# Mutations in a minibinder against an iron transport-associated domain protein

The target was the Iron Transport-associated domain protein from the Bacillus cereus group.

Target sequence: GSHMASDPKNLKDGQYDIAFKVLKDKTEEISMMNQYVVSPARLTVKDGKKYIAMTLKNSEWITKFQTEKNGGFADAKVVSEDKAANTRVVEFEANDLFAKLNAKVKVDIDSMNYHHFYDVQIQFDPTKI

Starting binder sequence: MTEKEKEELKKKLSEMIKDFKKFMKPYKKYKGVKNEEEEKKLIKELEKDEDFRELQETLSKLEKIDDPSDPEFKKLLEKLMELQRKVFDKLWQ

Structure prediction before any mutation:
């Protein structure tokens, strides 16, 4: 059913769905990476911290997903994997939903001898929680 | 060339073709392709890139070689791998 909109600046502990886009680093353009994620993501708020669980598609090619944390980049936690669907759910902290989150994606495709890190930014839409 | 080596080369070509097709499907969606007419327009745009044209030509030549022991097969396969890598790098952004 329908619910009144949550206040994105004052979210209570709980779970929410949040829409997002993956942008080319330092631009407003949609990244090709956007085709390999599922929106919305699951947002968990607990004790003032915000965690995003995001599904990666064609996940056999997306071998690392890292987000900026404490001045560096850390691997997102793998919380589940579905080999039949070729998907993986990763979880990372995103405490400011109004800021773009810097991320790095490793793409490995052995048949093409392709191995590359891409810089991207994740932009959430907290007004539609 | 052994039968095992022939099988490995055929498998490698099959995997490269499969993965390129697997990339192109989401790439077409990313570019907003909704029908066959828009797909033809996208392919025409991609053909402006020499590496993409060489990729198409190399694949066509490989598909006409029945025997992987033909020295041209391995040469073209190595060329195809390099071209796929270059094209993929340009398209994934």
């Amino acid at each position: 059913g329908s619910h009144m909109a949550s206040d994105p600046k004052n979210l209570k502990d709980g779970q929410y769905d949040i829409a997002f886009k993956v942008l080319k680093d330092k631009t407003e353009e949609i990244s090709m990476m956007n085709q390999y994620v599922v929106s919305p993501a699951r947002l968990t708020v607990k004790d003032g911290k915000k965690y995003i669980a995001m599904t990666l598609k064609n996940s056999e090619w997306i071998t690392k997903f890292q987000t900026e944390k404490n001045g560096g980049f850390a691997d997102a936690k793998v919380v589940s994997e579905d080999k039949a669907a070729n998907t993986r759910v990763v979880e990372f902290e995103a405490n400011d939903l109004f800021a773009k989150l810097n991320a790095k994606v490793k793409v490995d495709i052995d048949s093409m001898n392709y191995h590359h890190f891409y810089d991207v930014q994740i932009q959430f839409d907290p007004t539609k929680i | 060339m052994t039968e095992k080596e022939k099988e490995e080369l055929k498998k490698k070509l099959s995997e490269m073709i499969k993965d390129f097709k697997k990339f192109m499907k989401p790439y077409k969606k990313y570019k907003g392709v909704k029908n066959e007419e828009e797909e033809k327009k996208l392919i025409k745009e991609l053909e402006k890139d020499e590496d993409f044209r060489e990729l198409q030509e190399t694949l066509s030549k490989l598909e006409k070689i029945d025997d992987p022991s033909d020295p041209e097969f391995k040469k073209l396969l190595e060329k195809l791998m390099e071209l796929q890598r270059k094209v993929f790098d340009k398209l994934w952004q």

None of these binders was made or assayed, so every structure and every effect on binding described here is a prediction.

## F23Y and Q93F

The mutant carrying F23Y and Q93F left computed binding about level with the starting design. In binder helix 1, Y23 stayed against target W61 but exchanged target M32 for M112. At the binder's C-terminus, F93 lost the backbone hydrogen bonds to target S31 and M32, formed one to K24, and leaned on Y118. Contacts were traded without net benefit, and the start remained the working design.

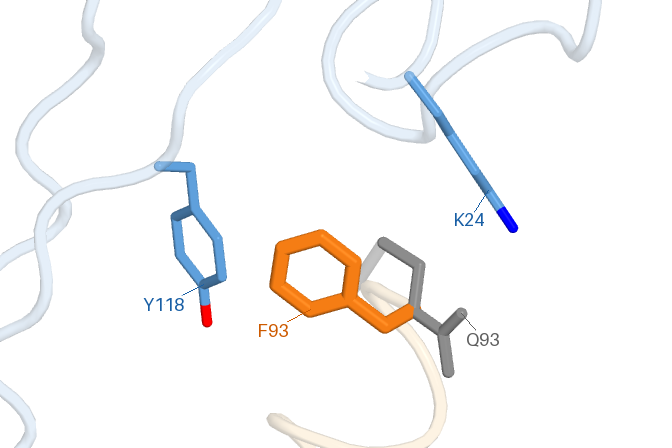
Q93F beside target K24 and Y118, with the old side chain in gray, the new one in orange and target residues in blue. The close-ups each come from a single predicted structure, whose polar contacts are dashed; the text follows the consensus of the predictions, so the two can differ.

## P26I and Q84M

Together, P26I and Q84M gave a better predicted binder. In helix 1, I26 kept the proline's contacts with target M32 and Q35 and also reached Y36. In helix 4, M84 lay against target M112, as the glutamine had, while binder R85 gained a hydrogen bond to the M112 backbone. Added nonpolar contact and removal of a proline from a helix may have helped, although neither mutation was tried alone. This mutant became the working design.

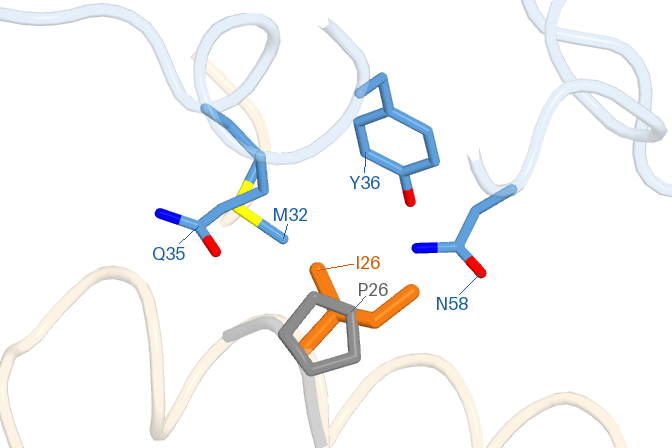
P26I with target M32, Q35, Y36 and N58.

## Y27F and R85K

Computed binding barely moved with Y27F and R85K. The ring at binder position 27 met target M32 with or without its hydroxyl. In helix 4, K85 kept a positive charge and stayed against target M112 and Y114, but lacked the arginine's hydrogen bond to the M112 backbone. That bond appeared dispensable, and neither mutation was kept.

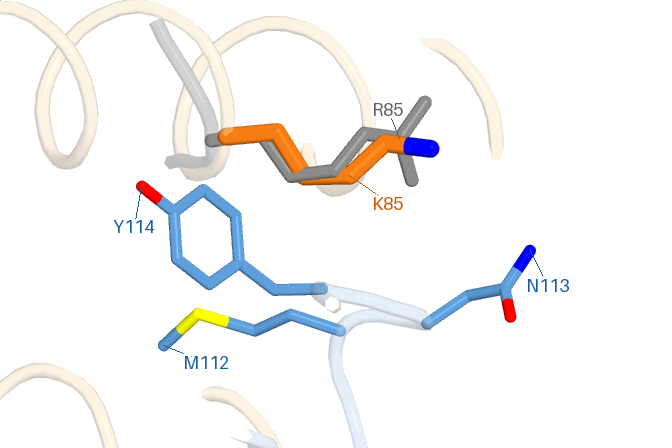
R85K with target M112, N113 and Y114.

## E15K and K22Q

The calculation was indifferent to E15K combined with K22Q, both in helix 1. Binder position 15 only grazed the target before and after. Q22 gave up the lysine's salt bridge to target E60, hydrogen-bonded to N58 instead, and stayed against W61. One polar interaction may have compensated for the other. The working design was unchanged.

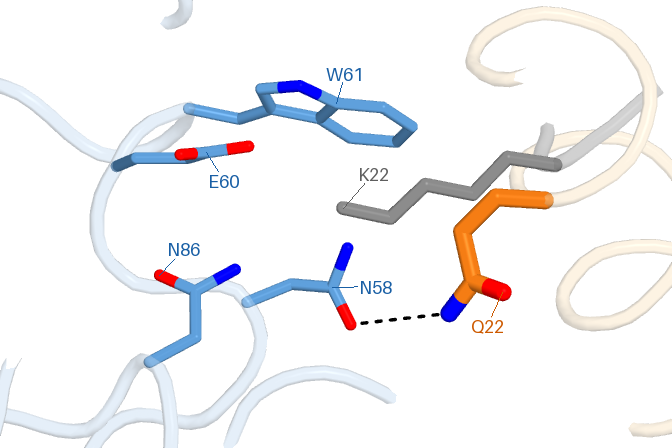
K22Q with target N58, E60, W61 and N86.

## D19L and R85E

With D19L and R85E, computed binding went down sharply. In helix 1, L19 still touched target W61 and I109 and added M112, but could not reproduce the aspartate's hydrogen bond to S111. Binder E85 lost contact with target M112 and hydrogen-bonded to H116, while binder D89 lost its close fit against target Y114. The missing S111 bond, the new negative charge near D89, or both could have been responsible. The pair was discarded.

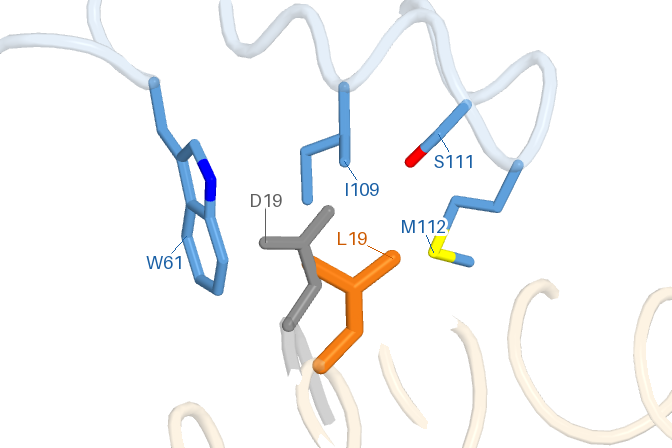
D19L with target W61, I109, S111 and M112.

## Y27F

On its own, Y27F was computed to be neutral. This helix 1 residue still rested on target M32, a contact that an aromatic ring can make without a hydroxyl. The result agreed with the earlier double mutant, and the working design kept Y27.

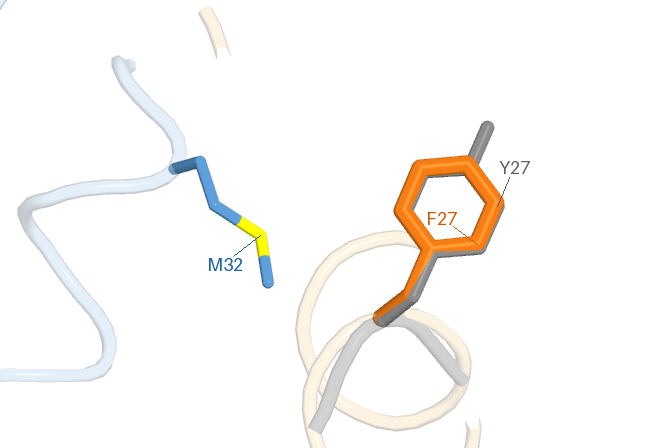
Y27F with target M32.

## Y30H and R85E

The combination of Y30H and R85E was disfavored by the calculation. The smaller H30, in helix 1, stayed near target I30, M32 and Q35, but lost S31 and the tyrosine's hydrogen bond to the I30 backbone. Binder E85 touched only target Y114, and binder D89 lost both its contact and its hydrogen bond with that tyrosine. R85E had now twice accompanied a decline and a disturbance at D89, which cast suspicion on it without clearing Y30H. Neither was retained.

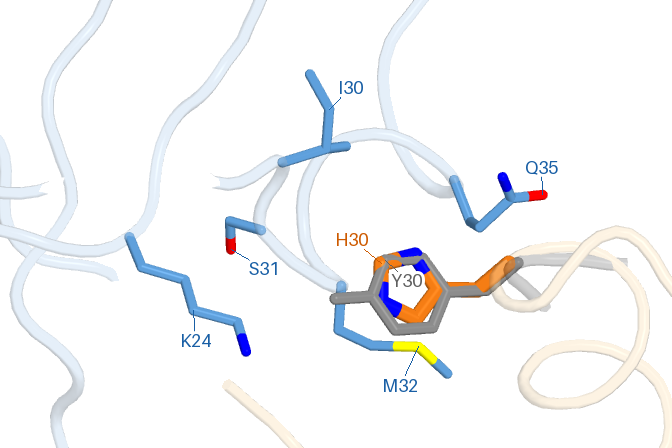
Y30H with target K24, I30, S31, M32 and Q35.

## M81L

M81L made no appreciable difference to predicted binding. Leucine took over the methionine's contact between binder helix 4 and target M112. Both side chains are nonpolar and similar in size, which probably made them interchangeable here. M81 stayed in the working design.

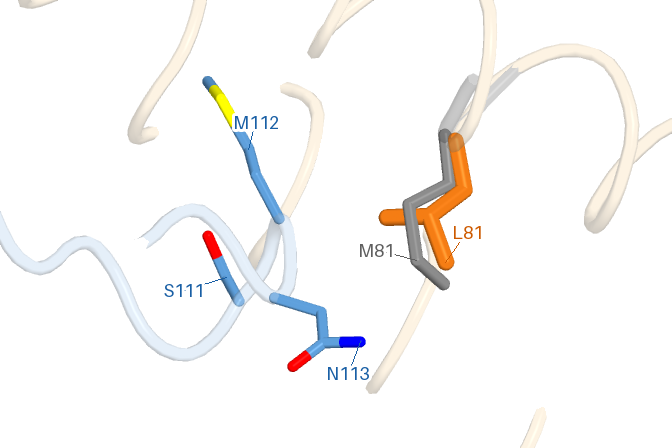
M81L with target S111, M112 and N113.

## W92I and Q93S

The mutant with W92I and Q93S was about as likely to bind as the working design, by the model. In the binder's terminal loop, W92 had spanned target M32, M33, Y36, I62, V107 and Y118, whereas I92 reached only Y118. The backbone of binder S93 hydrogen-bonded to target K24 instead of S31. The contacts did not explain why losing so much nonpolar surface cost so little. The mutations were not carried forward.

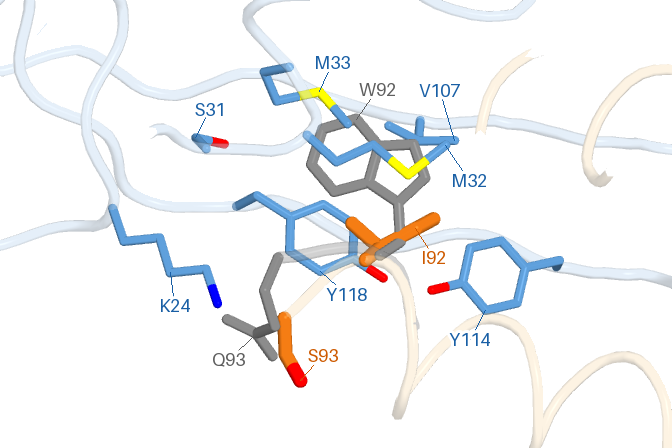
W92I and Q93S with target K24, S31, M32, M33, V107, Y114 and Y118.

## Y30F and R85Q

Predicted binding held steady with Y30F and R85Q. Binder F30 lost the hydrogen bond to the target I30 backbone, yet still covered I30, S31, M32 and Q35, suggesting that the ring mattered more than its hydroxyl. Binder Q85 lay against target Y114 and hydrogen-bonded to the backbone of M112 and N113, as an uncharged amide readily can. The working design stayed as it was.

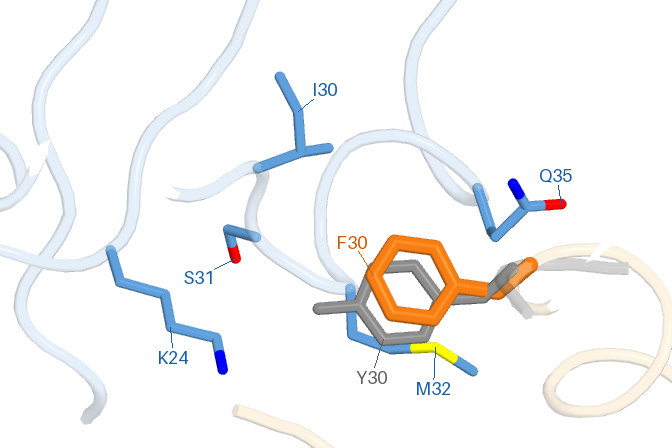
Y30F with target K24, I30, S31, M32 and Q35.

## F23A

F23A was computed to be favorable. In helix 1, the alanine still touched target W61 but no longer M32, and binder I26 also lost M32. In helix 4, M81 and R85 gained contact with target N113, while R85 gave up M112 and its backbone hydrogen bond. The contacts offered no clear explanation. Removing a bulky ring may have let the helices settle more comfortably, which would fit the lack of gain when tyrosine occupied this position. This mutant became the working design.

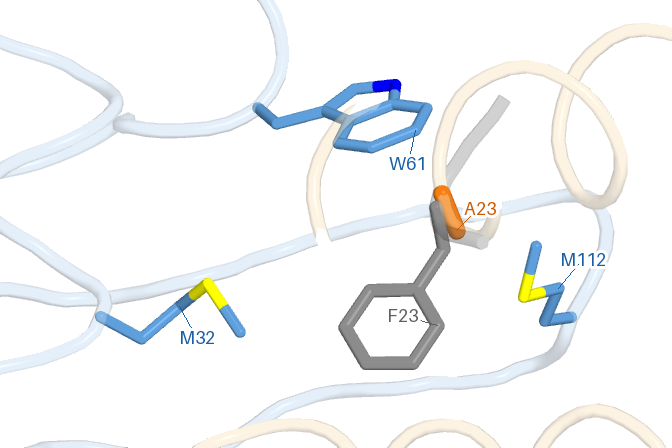
F23A with target M32, W61 and M112.

## R85Q

Tried alone, R85Q neither raised nor lowered computed binding appreciably. Binder Q85 kept the contacts with target N113 and Y114 and added hydrogen bonds to the backbone of M112 and N113. Binder D89 also gained a hydrogen bond to target Y118, while the backbone of binder Q93 switched from target M32 to K24. The added polar contacts brought no evident advantage, and R85 was kept.

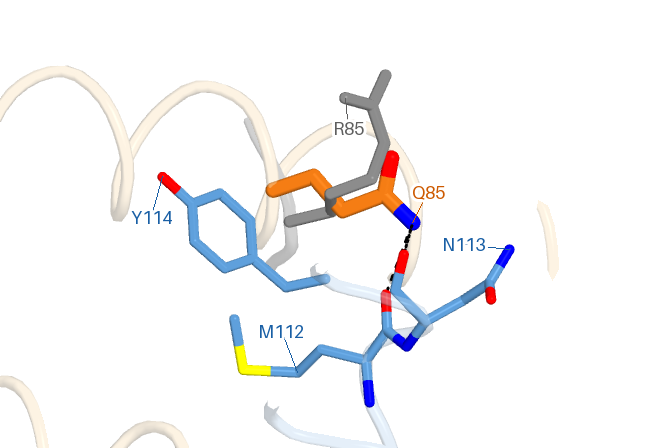
R85Q with target M112, N113 and Y114.

## K29L

The calculation treated K29L as neutral. Lysine and leucine alike only brushed target Q35 from the edge of binder helix 1, so a nonpolar side chain probably had little surface to bury. The mutation was set aside.

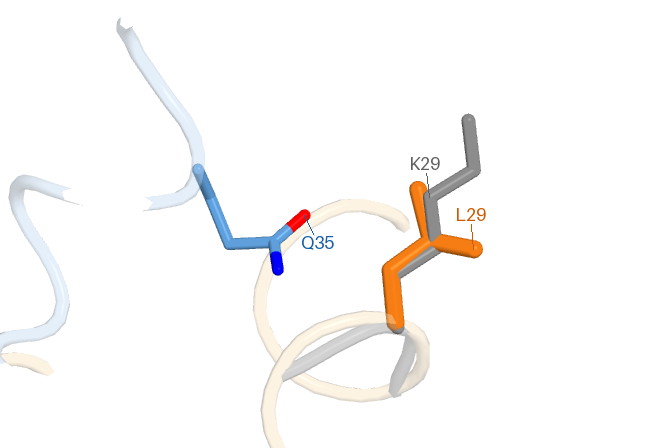
K29L with target Q35.

## M81Q and F88H

M81Q and F88H, both in helix 4, gave an equivalent predicted binder. Q81 stayed against target M112 and N113 and added a hydrogen bond to the S111 backbone. H88 retained target I109, M112 and Y114 but no longer reached V107. Either both polar replacements were tolerated, or a gain at one offset a loss at the other. Neither entered the working design.

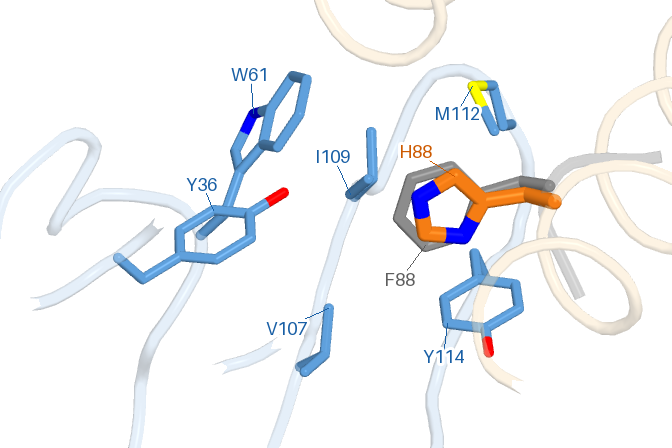
F88H with target Y36, W61, V107, I109, M112 and Y114.

## K22Q

By itself, K22Q left predicted binding essentially unchanged. Binder Q22 again replaced the salt bridge to target E60 with a hydrogen bond to N58, while staying against W61. A long polar side chain seemed sufficient here, charged or not. K22 was retained.

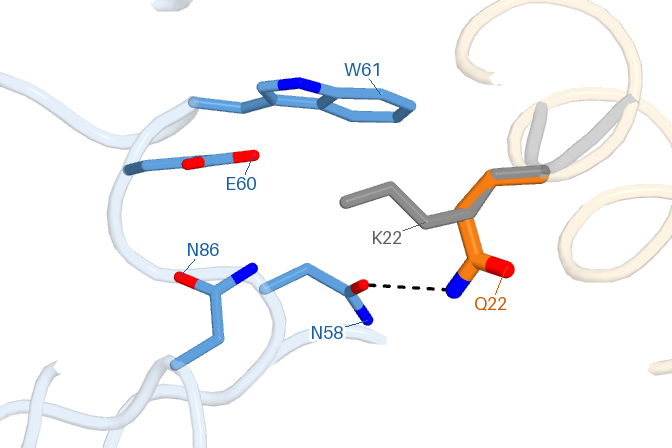
K22Q with target N58, E60, W61 and N86.

## D19N and I26A

D19N together with I26A produced a much poorer predicted binder. Binder N19 kept the contacts with target W61 and I109 and the hydrogen bond to S111, and removed a negative charge from beside target E60. Binder A26 touched target Q35 but fell short of Y36, and binder F88 lost target V107.

The shortened side chain at position 26 was a plausible cause, since reaching Y36 had accompanied an earlier gain. However, both mutants that replaced D19 had fallen steeply, so the aspartate itself may have mattered beyond its hydrogen bond. The pair was discarded.

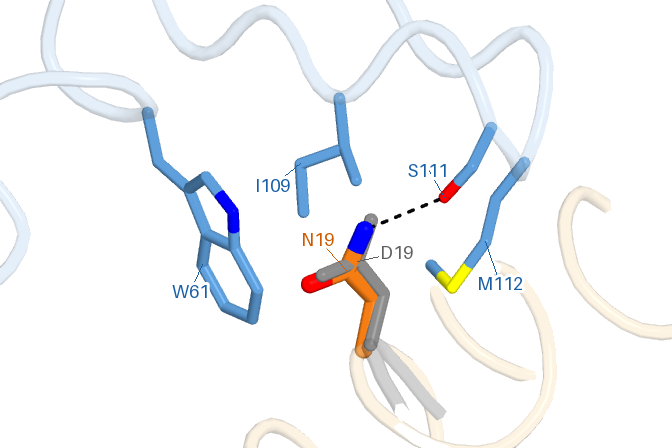
D19N with target W61, I109, S111 and M112.

## K29A

Computed binding was insensitive to K29A. Alanine, like lysine and leucine before it, barely reached target Q35, which suggested that this helix 1 position contributed little to the interface. The working design kept K29.

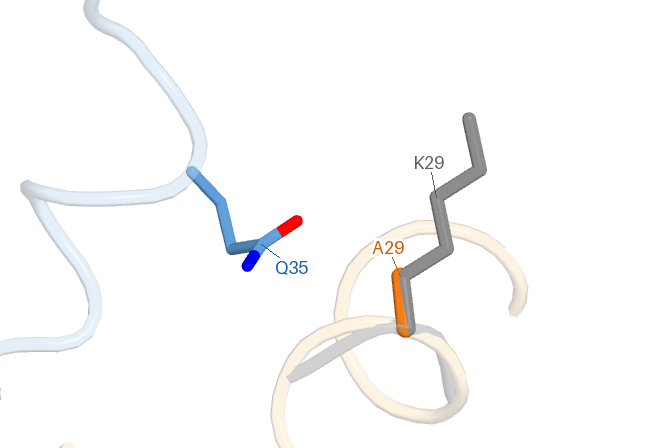
K29A with target Q35.

## R85A

R85A was neither favored nor disfavored by the calculation. Binder A85 still touched target Y114 but lost N113. Nearby, binder F88 lost target M112 and binder D89 gained a hydrogen bond to target Y118. Neither length nor positive charge appeared necessary at position 85, so any harm from glutamate more likely came from its negative charge than from removing arginine. The mutation was not kept.

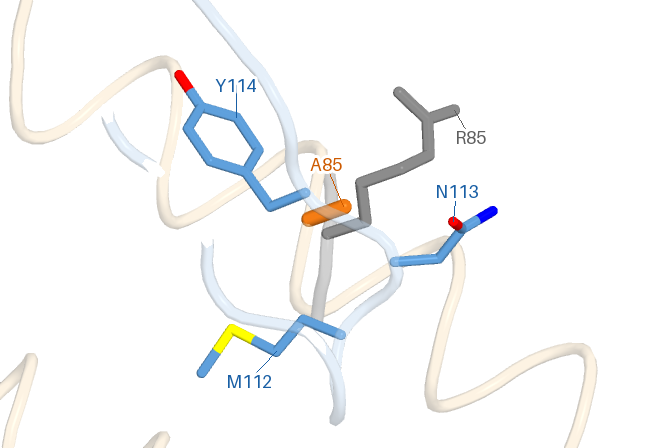
R85A with target M112, N113 and Y114.

## M84E

With M84E, the mutant was about equally likely to bind, by the model. Glutamate lay against target M112 from binder helix 4, just as methionine and glutamine had. This tolerance hinted that P26I had supplied more of the earlier gain than Q84M, although the background now included F23A. M84 was retained.

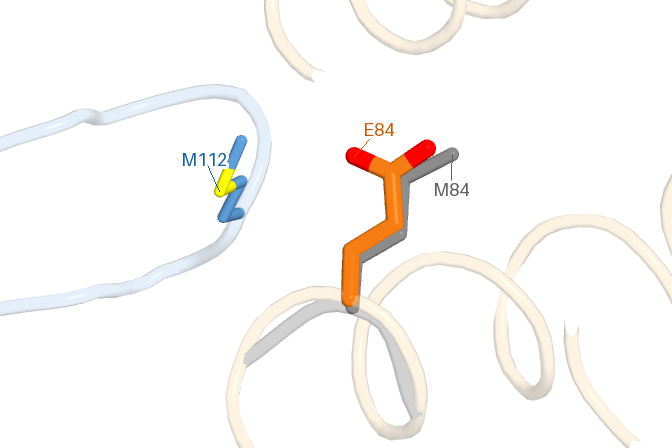
M84E with target M112.

## The final design

The best design overall carried F23A, P26I and Q84M, and was a better predicted binder than the start, with a confidently modelled interface.

Final binder sequence: MTEKEKEELKKKLSEMIKDFKKAMKIYKKYKGVKNEEEEKKLIKELEKDEDFRELQETLSKLEKIDDPSDPEFKKLLEKLMELMRKVFDKLWQ

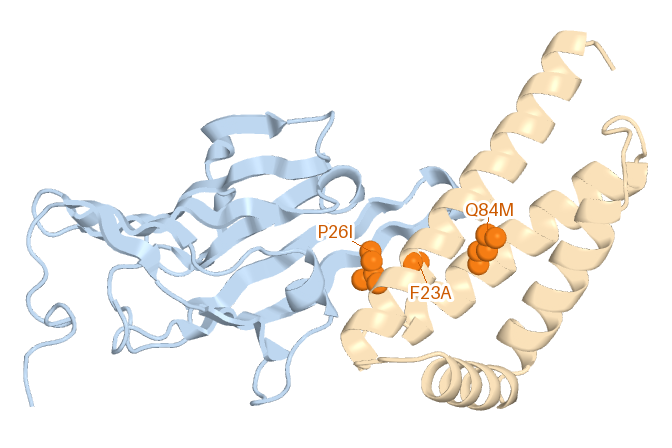
The final complex, with the target in pale blue, the binder in pale orange and the side chains that differ from the start as orange spheres.

## What the predictions favored against this target

Binder helix 1 covered target M32, Q35, Y36, W61 and S111, and here the predictions favored a small side chain at position 23, beside W61. They also favored designs with isoleucine at 26, reaching Y36, and aspartate at 19, hydrogen-bonded to S111, although neither residue's effect was isolated. Tyrosine or phenylalanine served at 27 and 30, and lysine or glutamine at 22.

Helix 4 and the terminal loop covered target V107, I109, M112, Y114 and Y118. F88 and W92 supplied broad aromatic contact and D89 hydrogen-bonded to Y114, though smaller residues at 88 and 92 were tolerated in double mutants. Positions 81, 84 and 85 accepted polar or nonpolar side chains, and peripheral position 29 offered no gain.

The predictions argued for avoiding the combinations that replaced D19 along with either shortening I26 or placing glutamate at 85, and for caution with Y30H alongside that glutamate. Extra hydrogen bonds did not reliably raise computed binding, and the only single mutation that did raise it made a side chain smaller.